The target is a KTSC domain-containing protein from Flavobacterium.

Target sequence: MTKYPVNAKNILKVGFDEEKEILEIEFKLNVIHHYFNVPIDEFVAFMKASDSEEFYFNYIQCHYHFDIF

Starting antibody Fv, with heavy chain (HC) and light chain (LC) each numbered sequentially: VH: EVQLVQSGAEVKKPGASVKVSCKASGYTFTEYFTHWVRQAPGQGLEWIGGIILQFGSRKYRQKFQGRVTMTADTSTSTVYMELSSLRSEDTAVYYCARGDVFFGNERLVTIFPVWGQGTLVTVSS VL: DVQVTQSPSSLSASVGDRVTITCRSSQSIDDSNRRSSLSWYLHKPGKAPQLLIYEISNRASGVPDRFSGSGSGTDFTLTISSLQPEDFATYYCMQVYDHISTFGQGTKVEIK

A model of the two together, with the target as the first chain:
Amino acid sequence: MTKYPVNAKNILKVGFDEEKEILEIEFKLNVIHHYFNVPIDEFVAFMKASDSEEFYFNYIQCHYHFDIF
Amino acid sequence: EVQLVQSGAEVKKPGASVKVSCKASGYTFTEYFTHWVRQAPGQGLEWIGGIILQFGSRKYRQKFQGRVTMTADTSTSTVYMELSSLRSEDTAVYYCARGDVFFGNERLVTIFPVWGQGTLVTVSS
Amino acid sequence: DVQVTQSPSSLSASVGDRVTITCRSSQSIDDSNRRSSLSWYLHKPGKAPQLLIYEISNRASGVPDRFSGSGSGTDFTLTISSLQPEDFATYYCMQVYDHISTFGQGTKVEIK
């Protein structure tokens, strides 16, 4: 899965697997989350957001099932 | 000026393929979905799918899955839609449109604010 | 698949009339995922479709105040408060659910 850097305090990179509909968020300290059943349009909206941390908090966190790695 | 300009009308036989082009200008087209929508004679608008080059991603309505392919050429700012195994019911005007995606009022919004002029594809025996 | 149905399929009206078009979807936009939106388009023969209303009730740039949208859940309305000669067209609602766009069948507004 290709990962794209973002300009944020705690989020380093964001990736998306369109076939599995998995959003990957790489945080500082090697913490990785996989969010499931995320539509591609939400990933595109995330990558266009002016504040990636605010987007994550408002629209990703607590909105999807996820695993931590 | 944001603009989408499509290729000219096509006449095809059943079983053939058609490739319609959509040239974008006035914006960074790789950062937006380009969608395709068609209208058969006497029918409503029907969404086919979209492509966004920035992430190399495609989405198709299930009924077109396997018959439609969307590609692009970044050097010419052009998106292509190819529809294969054509049937008479594929006769339609085909539009490309720029898709805008954003959050407003806590909803994911997808809209088509800019459209091409349309391309008539006629499938006849 | 999401099904989107407009009512009426056609109507006849005079300049100055108030016109109401409804849109009903099989999928609520108030789903727990919040991935749904509803918009309205105008389409005249020989021309490209034109965005009128996005996110239920917001007018697109350049769209006159006589156009308004409302609704929630599965039921939505486009209202033209005072029909003008340029408003005779076919109107479509479109729902986006889970990144798939679905148009209603259209409502043709004709001159009486």

All structures and binding effects here are predictions, not measurements, and may be mistaken.

## Round 1: HC 52 and 113

With HC I52M/P113L, computed binding goes down sharply. HC I52, in CDR-H2, rests against V44 on a target helix, while HC P113, in CDR-H3, has no lasting target contact. The variant cannot be placed reliably, so the cause is uncertain: methionine may fit V44 poorly, or losing proline may reshape the loop. The starting design remains the baseline.

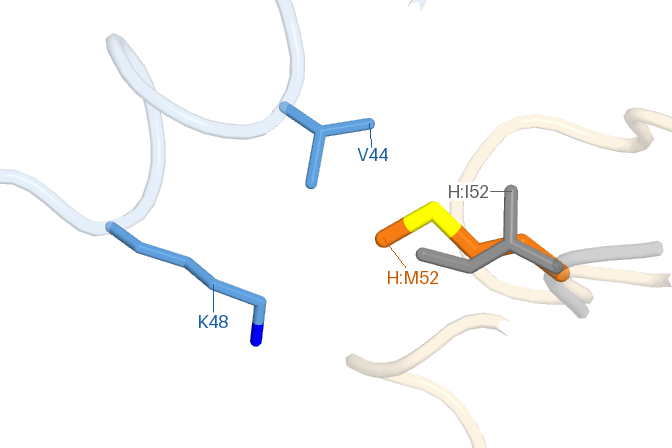
HC I52M near target V44 and K48, with the old side chain gray, the new one orange and target residues blue. Here and below, any dashes link polar atoms that lie close in one sampled model; only those that persist from model to model count as bonds in the text.

## Round 2: HC 33 and 54

HC F33M/Q54L is expected to give a much weaker binder and is dropped. The ring of HC F33, in CDR-H1, covers target I40 and V44, whereas HC Q54 only grazes target Y4. Losing that aromatic cover is the likelier problem, but there is no dependable model of the variant to confirm it.

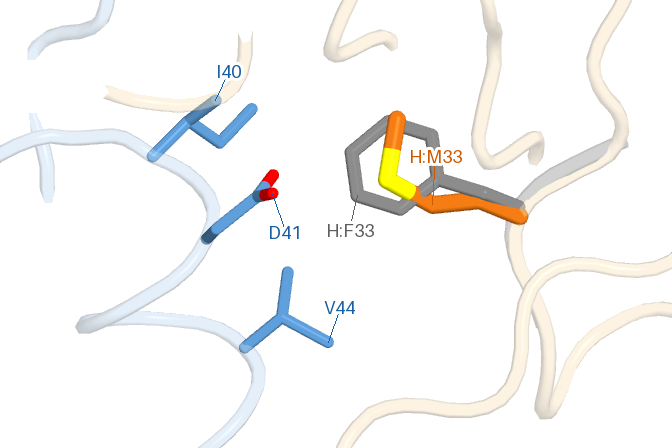
HC F33M, overlaid on the baseline pose, with target I40, D41 and V44.

## Round 3: HC 31 and 103

HC E31D/F103R is predicted to be very harmful, so the baseline stands. HC E31 hydrogen-bonds to target K48 through the backbone, which aspartate could in principle preserve. HC F103, in CDR-H3, lies against target E42, F55 and Y59. The new contacts are uncertain, but a flexible, charged arginine probably substitutes poorly for a ring among aromatic neighbours.

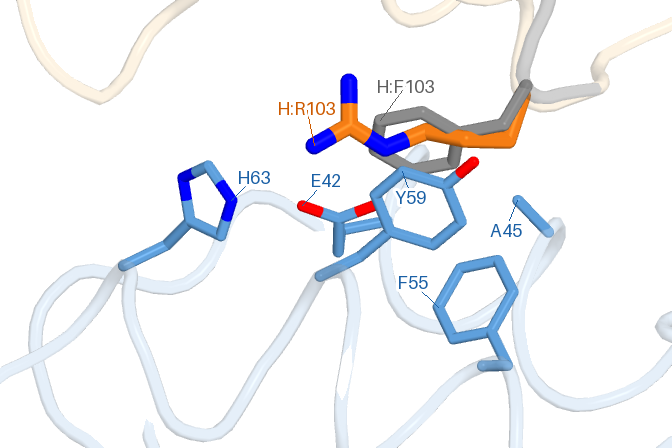
HC F103R with target E42, F55 and Y59.

## Round 4: HC 52 and LC 34

The HC I52F/LC R34K variant is far inferior by the score and is set aside. LC R34, in CDR-L1, only brushes target H63, and lysine keeps its charge. Suspicion falls instead on HC 52, where phenylalanine, like methionine, may not match isoleucine's fit against target V44. Neither replacement is tested alone or gives a trustworthy structure.

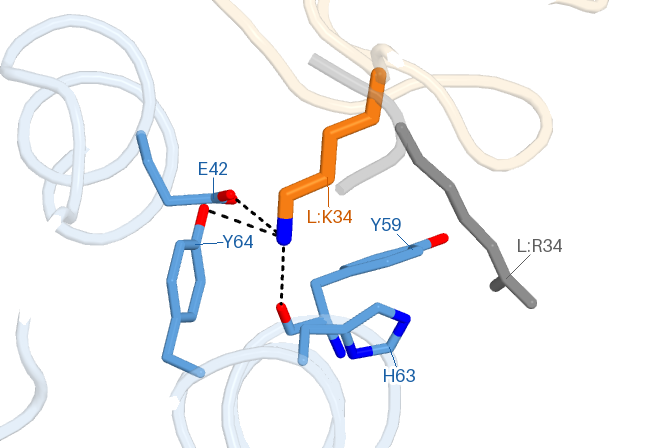
LC R34K with target E42, Y59, H63 and Y64.

## Round 5: LC 99

LC H99W alone sends computed binding steeply down and is not kept. The histidine, in CDR-L3, sits against target P39, I40 and D41, where a loop enters a helix. No clear binding arrangement emerges for tryptophan, whose double ring is plausibly too large for this spot.

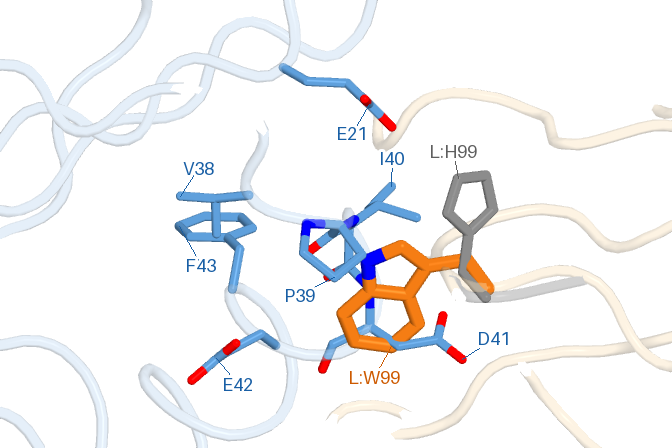
LC H99W, overlaid on the baseline pose, with target P39, I40, D41 and their neighbours.

## Round 6: HC 103 and LC 99

HC F103Y/LC H99S is predicted to be helpful and becomes the baseline. HC Y103 retains the ring's contacts with target E42, F55 and Y59 and adds a hydrogen bond to E42. LC S99 trades some of histidine's packing for hydrogen bonds to the backbone of target I40 and D41. Backbone amides in a helix's first turn often lack partners, which suits a small hydroxyl side chain.

A close approach between two acids, LC D98 and target E21, also disappears. Either change, or both, could account for the gain.

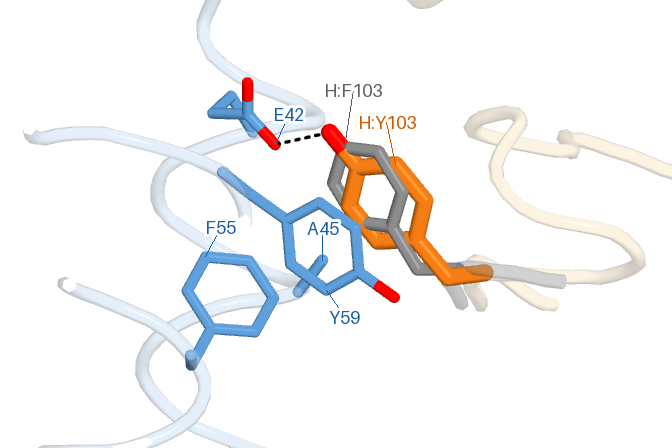
HC F103Y with target E42, A45, F55 and Y59.

## Round 7: HC 101 and 110

A far weaker binder is expected from HC V101I/T110N, and neither change is kept. Both positions are in CDR-H3: HC V101 touches target D41 and A45, and HC T110 hydrogen-bonds to D41. Enlarging two neighbours of the same aspartate may disrupt that bond, although the modelled complex is too uncertain to show it.

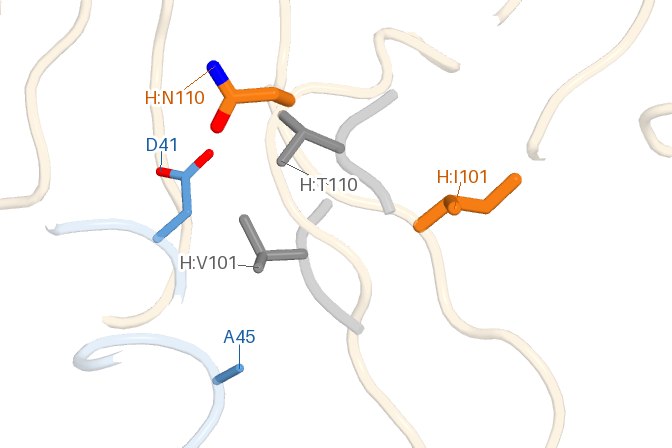
HC V101I/T110N, overlaid on the baseline pose, with target D41 and A45.

## Round 8: HC 55 and LC 35

Computed binding falls a long way with HC F55H/LC R35L, leaving the baseline in place. HC F55, in CDR-H2, occupies a hydrophobic patch formed by target Y4, F43, V44 and M47. LC R35 leans on target P39 and Y64. The smaller, more polar histidine may serve the patch badly, but without a reliable structure the leucine cannot be cleared.

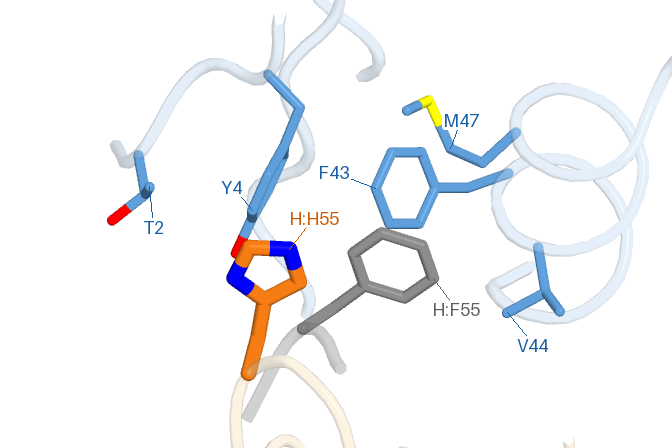
HC F55H, overlaid on the baseline pose, with target Y4, F43, V44 and M47.

## Round 9: HC 101

HC V101Y is inferior by the score and is discarded. Tyrosine still touches target D41 but loses valine's contact with A45. The hydrogen bond from HC T110 to target D41 also goes, and LC D98 again approaches target E21. The large ring appears to unsettle its surroundings, a reason to look beyond the changed residue when judging a variant.

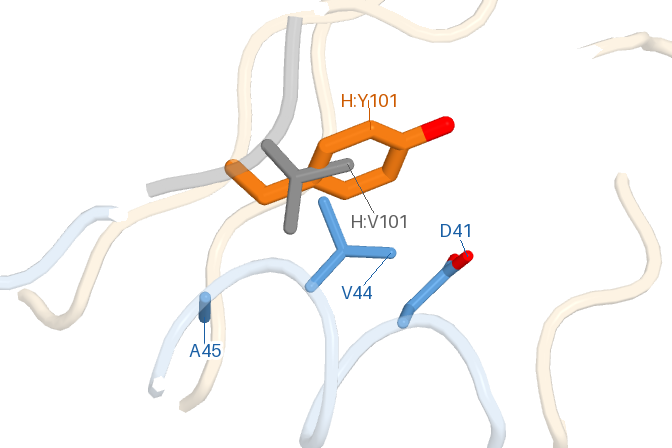
HC V101Y with target D41, V44 and A45.

## Round 10: HC 103 and LC 99

HC Y103L/LC S99K is predicted to do severe harm and is not adopted. Leucine has neither the ring that meets target F55 and Y59 nor the hydroxyl for target E42. Lysine is much longer than the serine tucked against the backbone of target I40 and D41. Either could be responsible, as the variant has no credible placement.

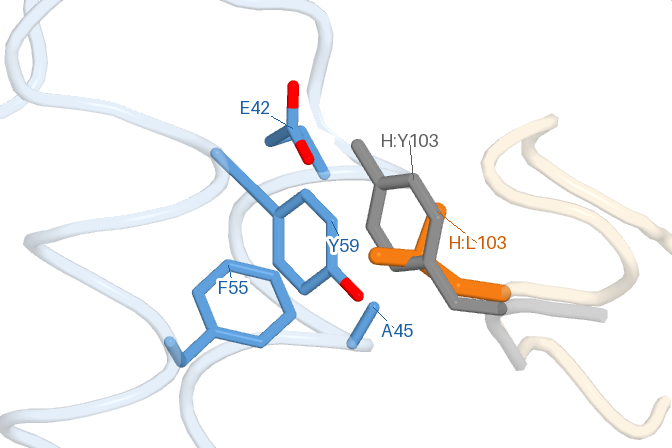
HC Y103L with target E42, A45, F55 and Y59.

## Round 11: HC 106 and LC 35

Computed binding goes up with HC E106N/LC R35N, and both changes join the baseline. Where arginine lay against target P39 and Y64, LC N35 hydrogen-bonds to target E42 and Y64. HC 106 only skims target Y59 before and after, though removing a negative charge may help near this acidic surface.

Elsewhere, HC K59 switches its salt bridge from target D41 to E21, and LC R34 also pairs with E21. Against this, LC D98 comes close to that same glutamate, and HC V101 loses target A45. The net gain cannot be assigned to one change.

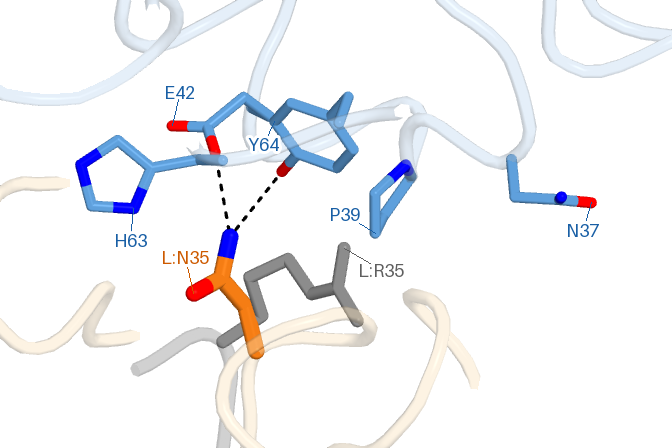
LC R35N with target P39, E42 and Y64.

## Round 12: HC 106 and LC 34

HC N106G/LC R34G is expected to bind more weakly, so the baseline holds. Glycine at LC 34 gives up the salt bridge to target E21 and the contact with target N37. Next door, LC N35 loses its hydrogen bond to target E42 while gaining contact with P39. HC 106 remains marginal to target Y59. The lost polar contacts, or looser loops from two glycines, may explain the decline.

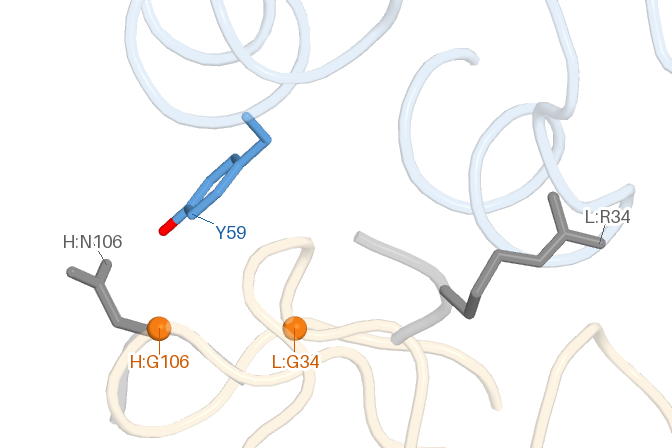
HC N106G/LC R34G with target Y59, the old binder overlaid on the new pose.

## Round 13: HC 56 and 59

By the score, HC G56N/K59Y is greatly inferior, and it goes no further. Tyrosine cannot replace the salt bridge from HC K59 to target E21. HC G56 hardly reaches target E18, but glycine may allow a CDR-H2 shape that asparagine disturbs. Both ideas remain guesses because the variant's position on the target is unresolved.

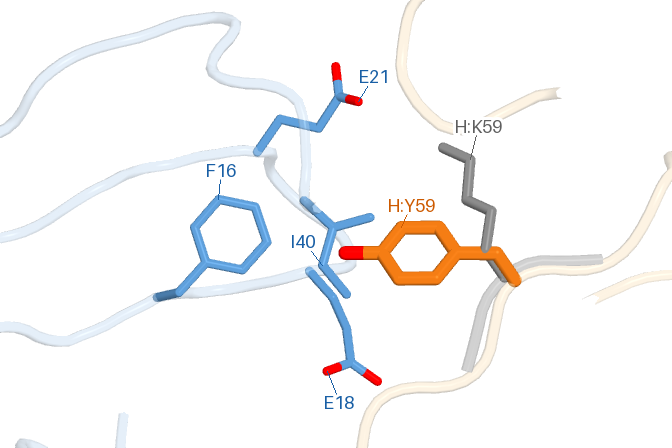
HC K59Y, overlaid on the baseline pose, with target F16, E18, E21 and I40.

## Round 14: HC 57

HC S57L is expected to make a stronger binder and is carried forward. Serine at this CDR-H2 position offers a hydrogen bond to target E18, whereas leucine nestles against target F16, E18, I40 and F43. Burying this largely nonpolar surface probably outweighs a bond that water could also supply.

The light chain adjusts too. LC R34 exchanges its salt bridge to target E21 for a hydrogen bond to H63, and LC N35 exchanges its bond to target E42 for contact with P39. As the only change, the leucine earns the credit.

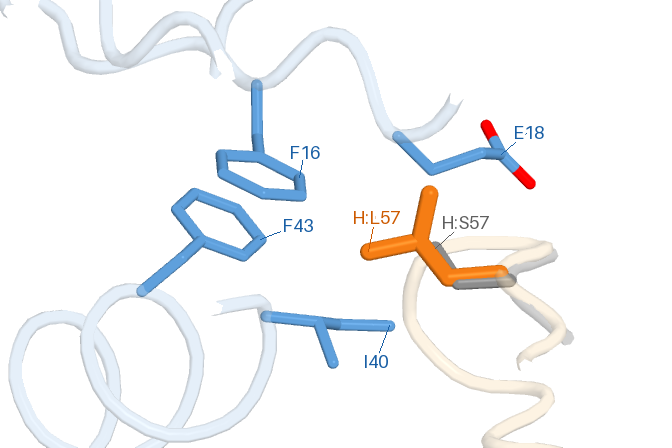
HC S57L with target F16, E18, I40 and F43.

## Round 15: HC 106 and LC 34

HC N106D/LC R34G is predicted to be harmless but brings no clear gain, so it is not kept. HC D106 turns a glancing contact with target Y59 into a hydrogen bond, while LC G34 loses arginine's bond and packing with target H63. These effects may cancel. Alternatively, LC R34 may matter less than in round 12, since it no longer pairs with target E21.

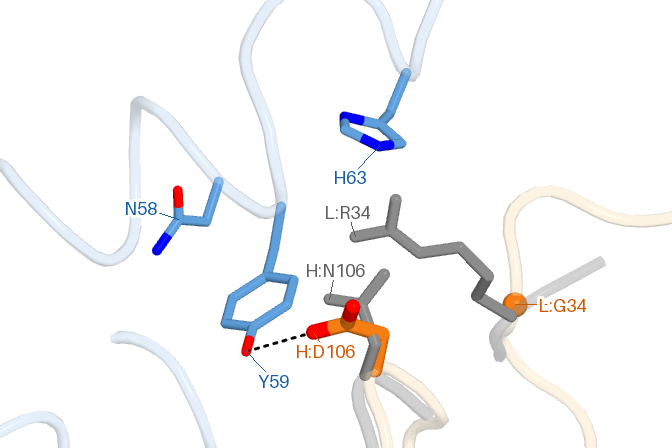
HC N106D/LC R34G with target N58, Y59 and H63.

## Round 16: HC 55

With HC F55D, computed binding drops drastically, and the baseline keeps its phenylalanine. The variant yields no convincing complex. Aspartate removes the ring from target Y4, F43, V44 and M47 and offers a charge that is costly to bury. This single change supports the suspicion from round 8 that the patch needs a hydrophobic partner.

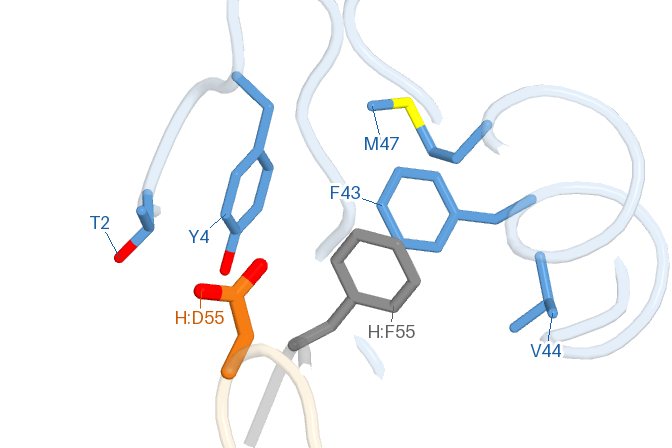
HC F55D, overlaid on the baseline pose, with target Y4, F43, V44 and M47.

## Round 17: HC 101 and LC 32

HC V101I/LC S32I is about level by the score, and the baseline stays. HC I101 keeps target D41 and also reaches V44, while LC I32 newly grazes target H63. LC N35 regains its bond to target E42, but HC Y103 loses packing there, and LC R34 loses its bond to target H63.

Isoleucine is tolerated at HC 101 here, which points toward HC T110N as the trouble in round 7, although the baselines differ.

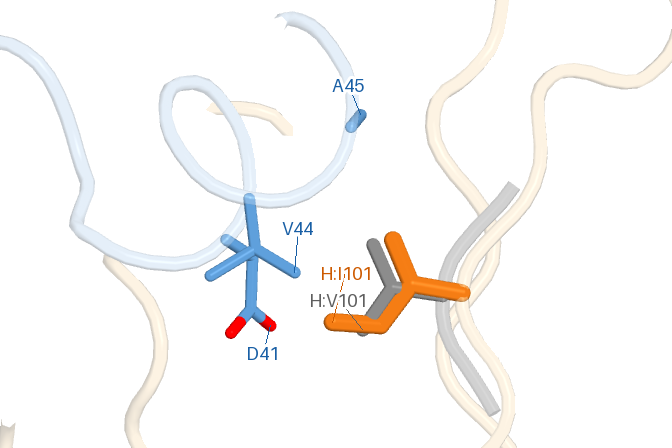
HC V101I with target D41, V44 and A45.

## Round 18: LC 29 and 98

LC I29L/D98G leaves computed binding essentially unchanged and is not retained. Neither residue at LC 29 holds a target contact. LC G98 removes the like charge beside target E21 and just brushes P39. HC K59 moves its salt bridge back to target D41, while LC R34 leaves its bond with target H63 for E21 and the backbone of N37. The contacts do not explain why relieving the apparent repulsion brings no gain.

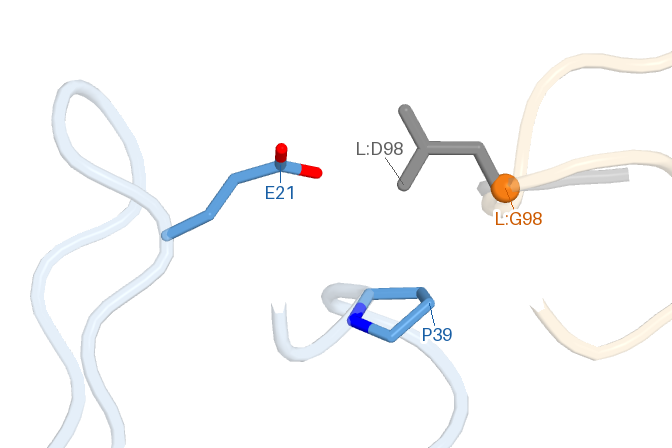
LC D98G with target E21 and P39.

## What the target wants

The best design is the baseline from round 14, carrying HC S57L/F103Y/E106N and LC R35N/H99S. It is far superior to the start by the score, and its interface is modelled with confidence.

Final sequence: VH: EVQLVQSGAEVKKPGASVKVSCKASGYTFTEYFTHWVRQAPGQGLEWIGGIILQFGLRKYRQKFQGRVTMTADTSTSTVYMELSSLRSEDTAVYYCARGDVFYGNNRLVTIFPVWGQGTLVTVSS VL: DVQVTQSPSSLSASVGDRVTITCRSSQSIDDSNRNSSLSWYLHKPGKAPQLLIYEISNRASGVPDRFSGSGSGTDFTLTISSLQPEDFATYYCMQVYDSISTFGQGTKVEIK

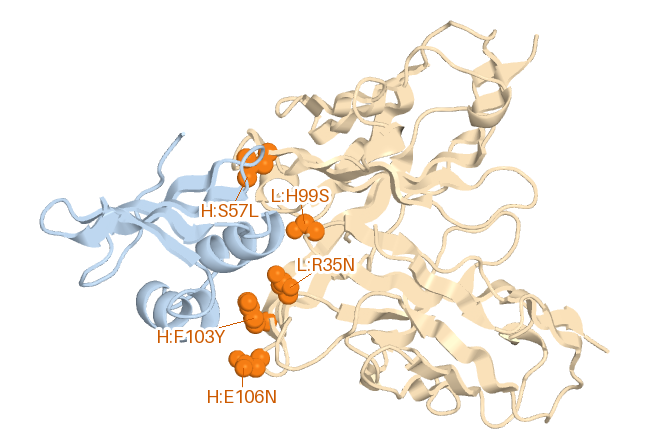
The final complex, with the target pale blue, the binder pale orange and side chains that differ from the start as orange spheres.

The predictions favor hydrophobic cover over target I40, F43, V44, M47 and the neighbouring Y4 and F16. Aromatic rings at HC 33 and 55, isoleucine at HC 52 and leucine at HC 57 provide it. The evidence is most direct for HC 55 and 57, each changed alone.

Around target D41 and E42, they favor well-placed neutral hydrogen-bonding groups: threonine at HC 110, serine at LC 99 for the helix backbone, and tyrosine at HC 103, whose ring also meets target F55 and Y59. Asparagines at LC 35 and HC 106 are favored together. These preferences rest on paired changes, as does the case for lysine at HC 59 near target E21. HC 101 suits a modest aliphatic residue, valine or isoleucine.

The predictions argue against large rings at LC 99 or HC 101 and a negative charge at HC 55. More tentatively, they discourage removing the rings at HC 33 and 103 or replacing HC I52.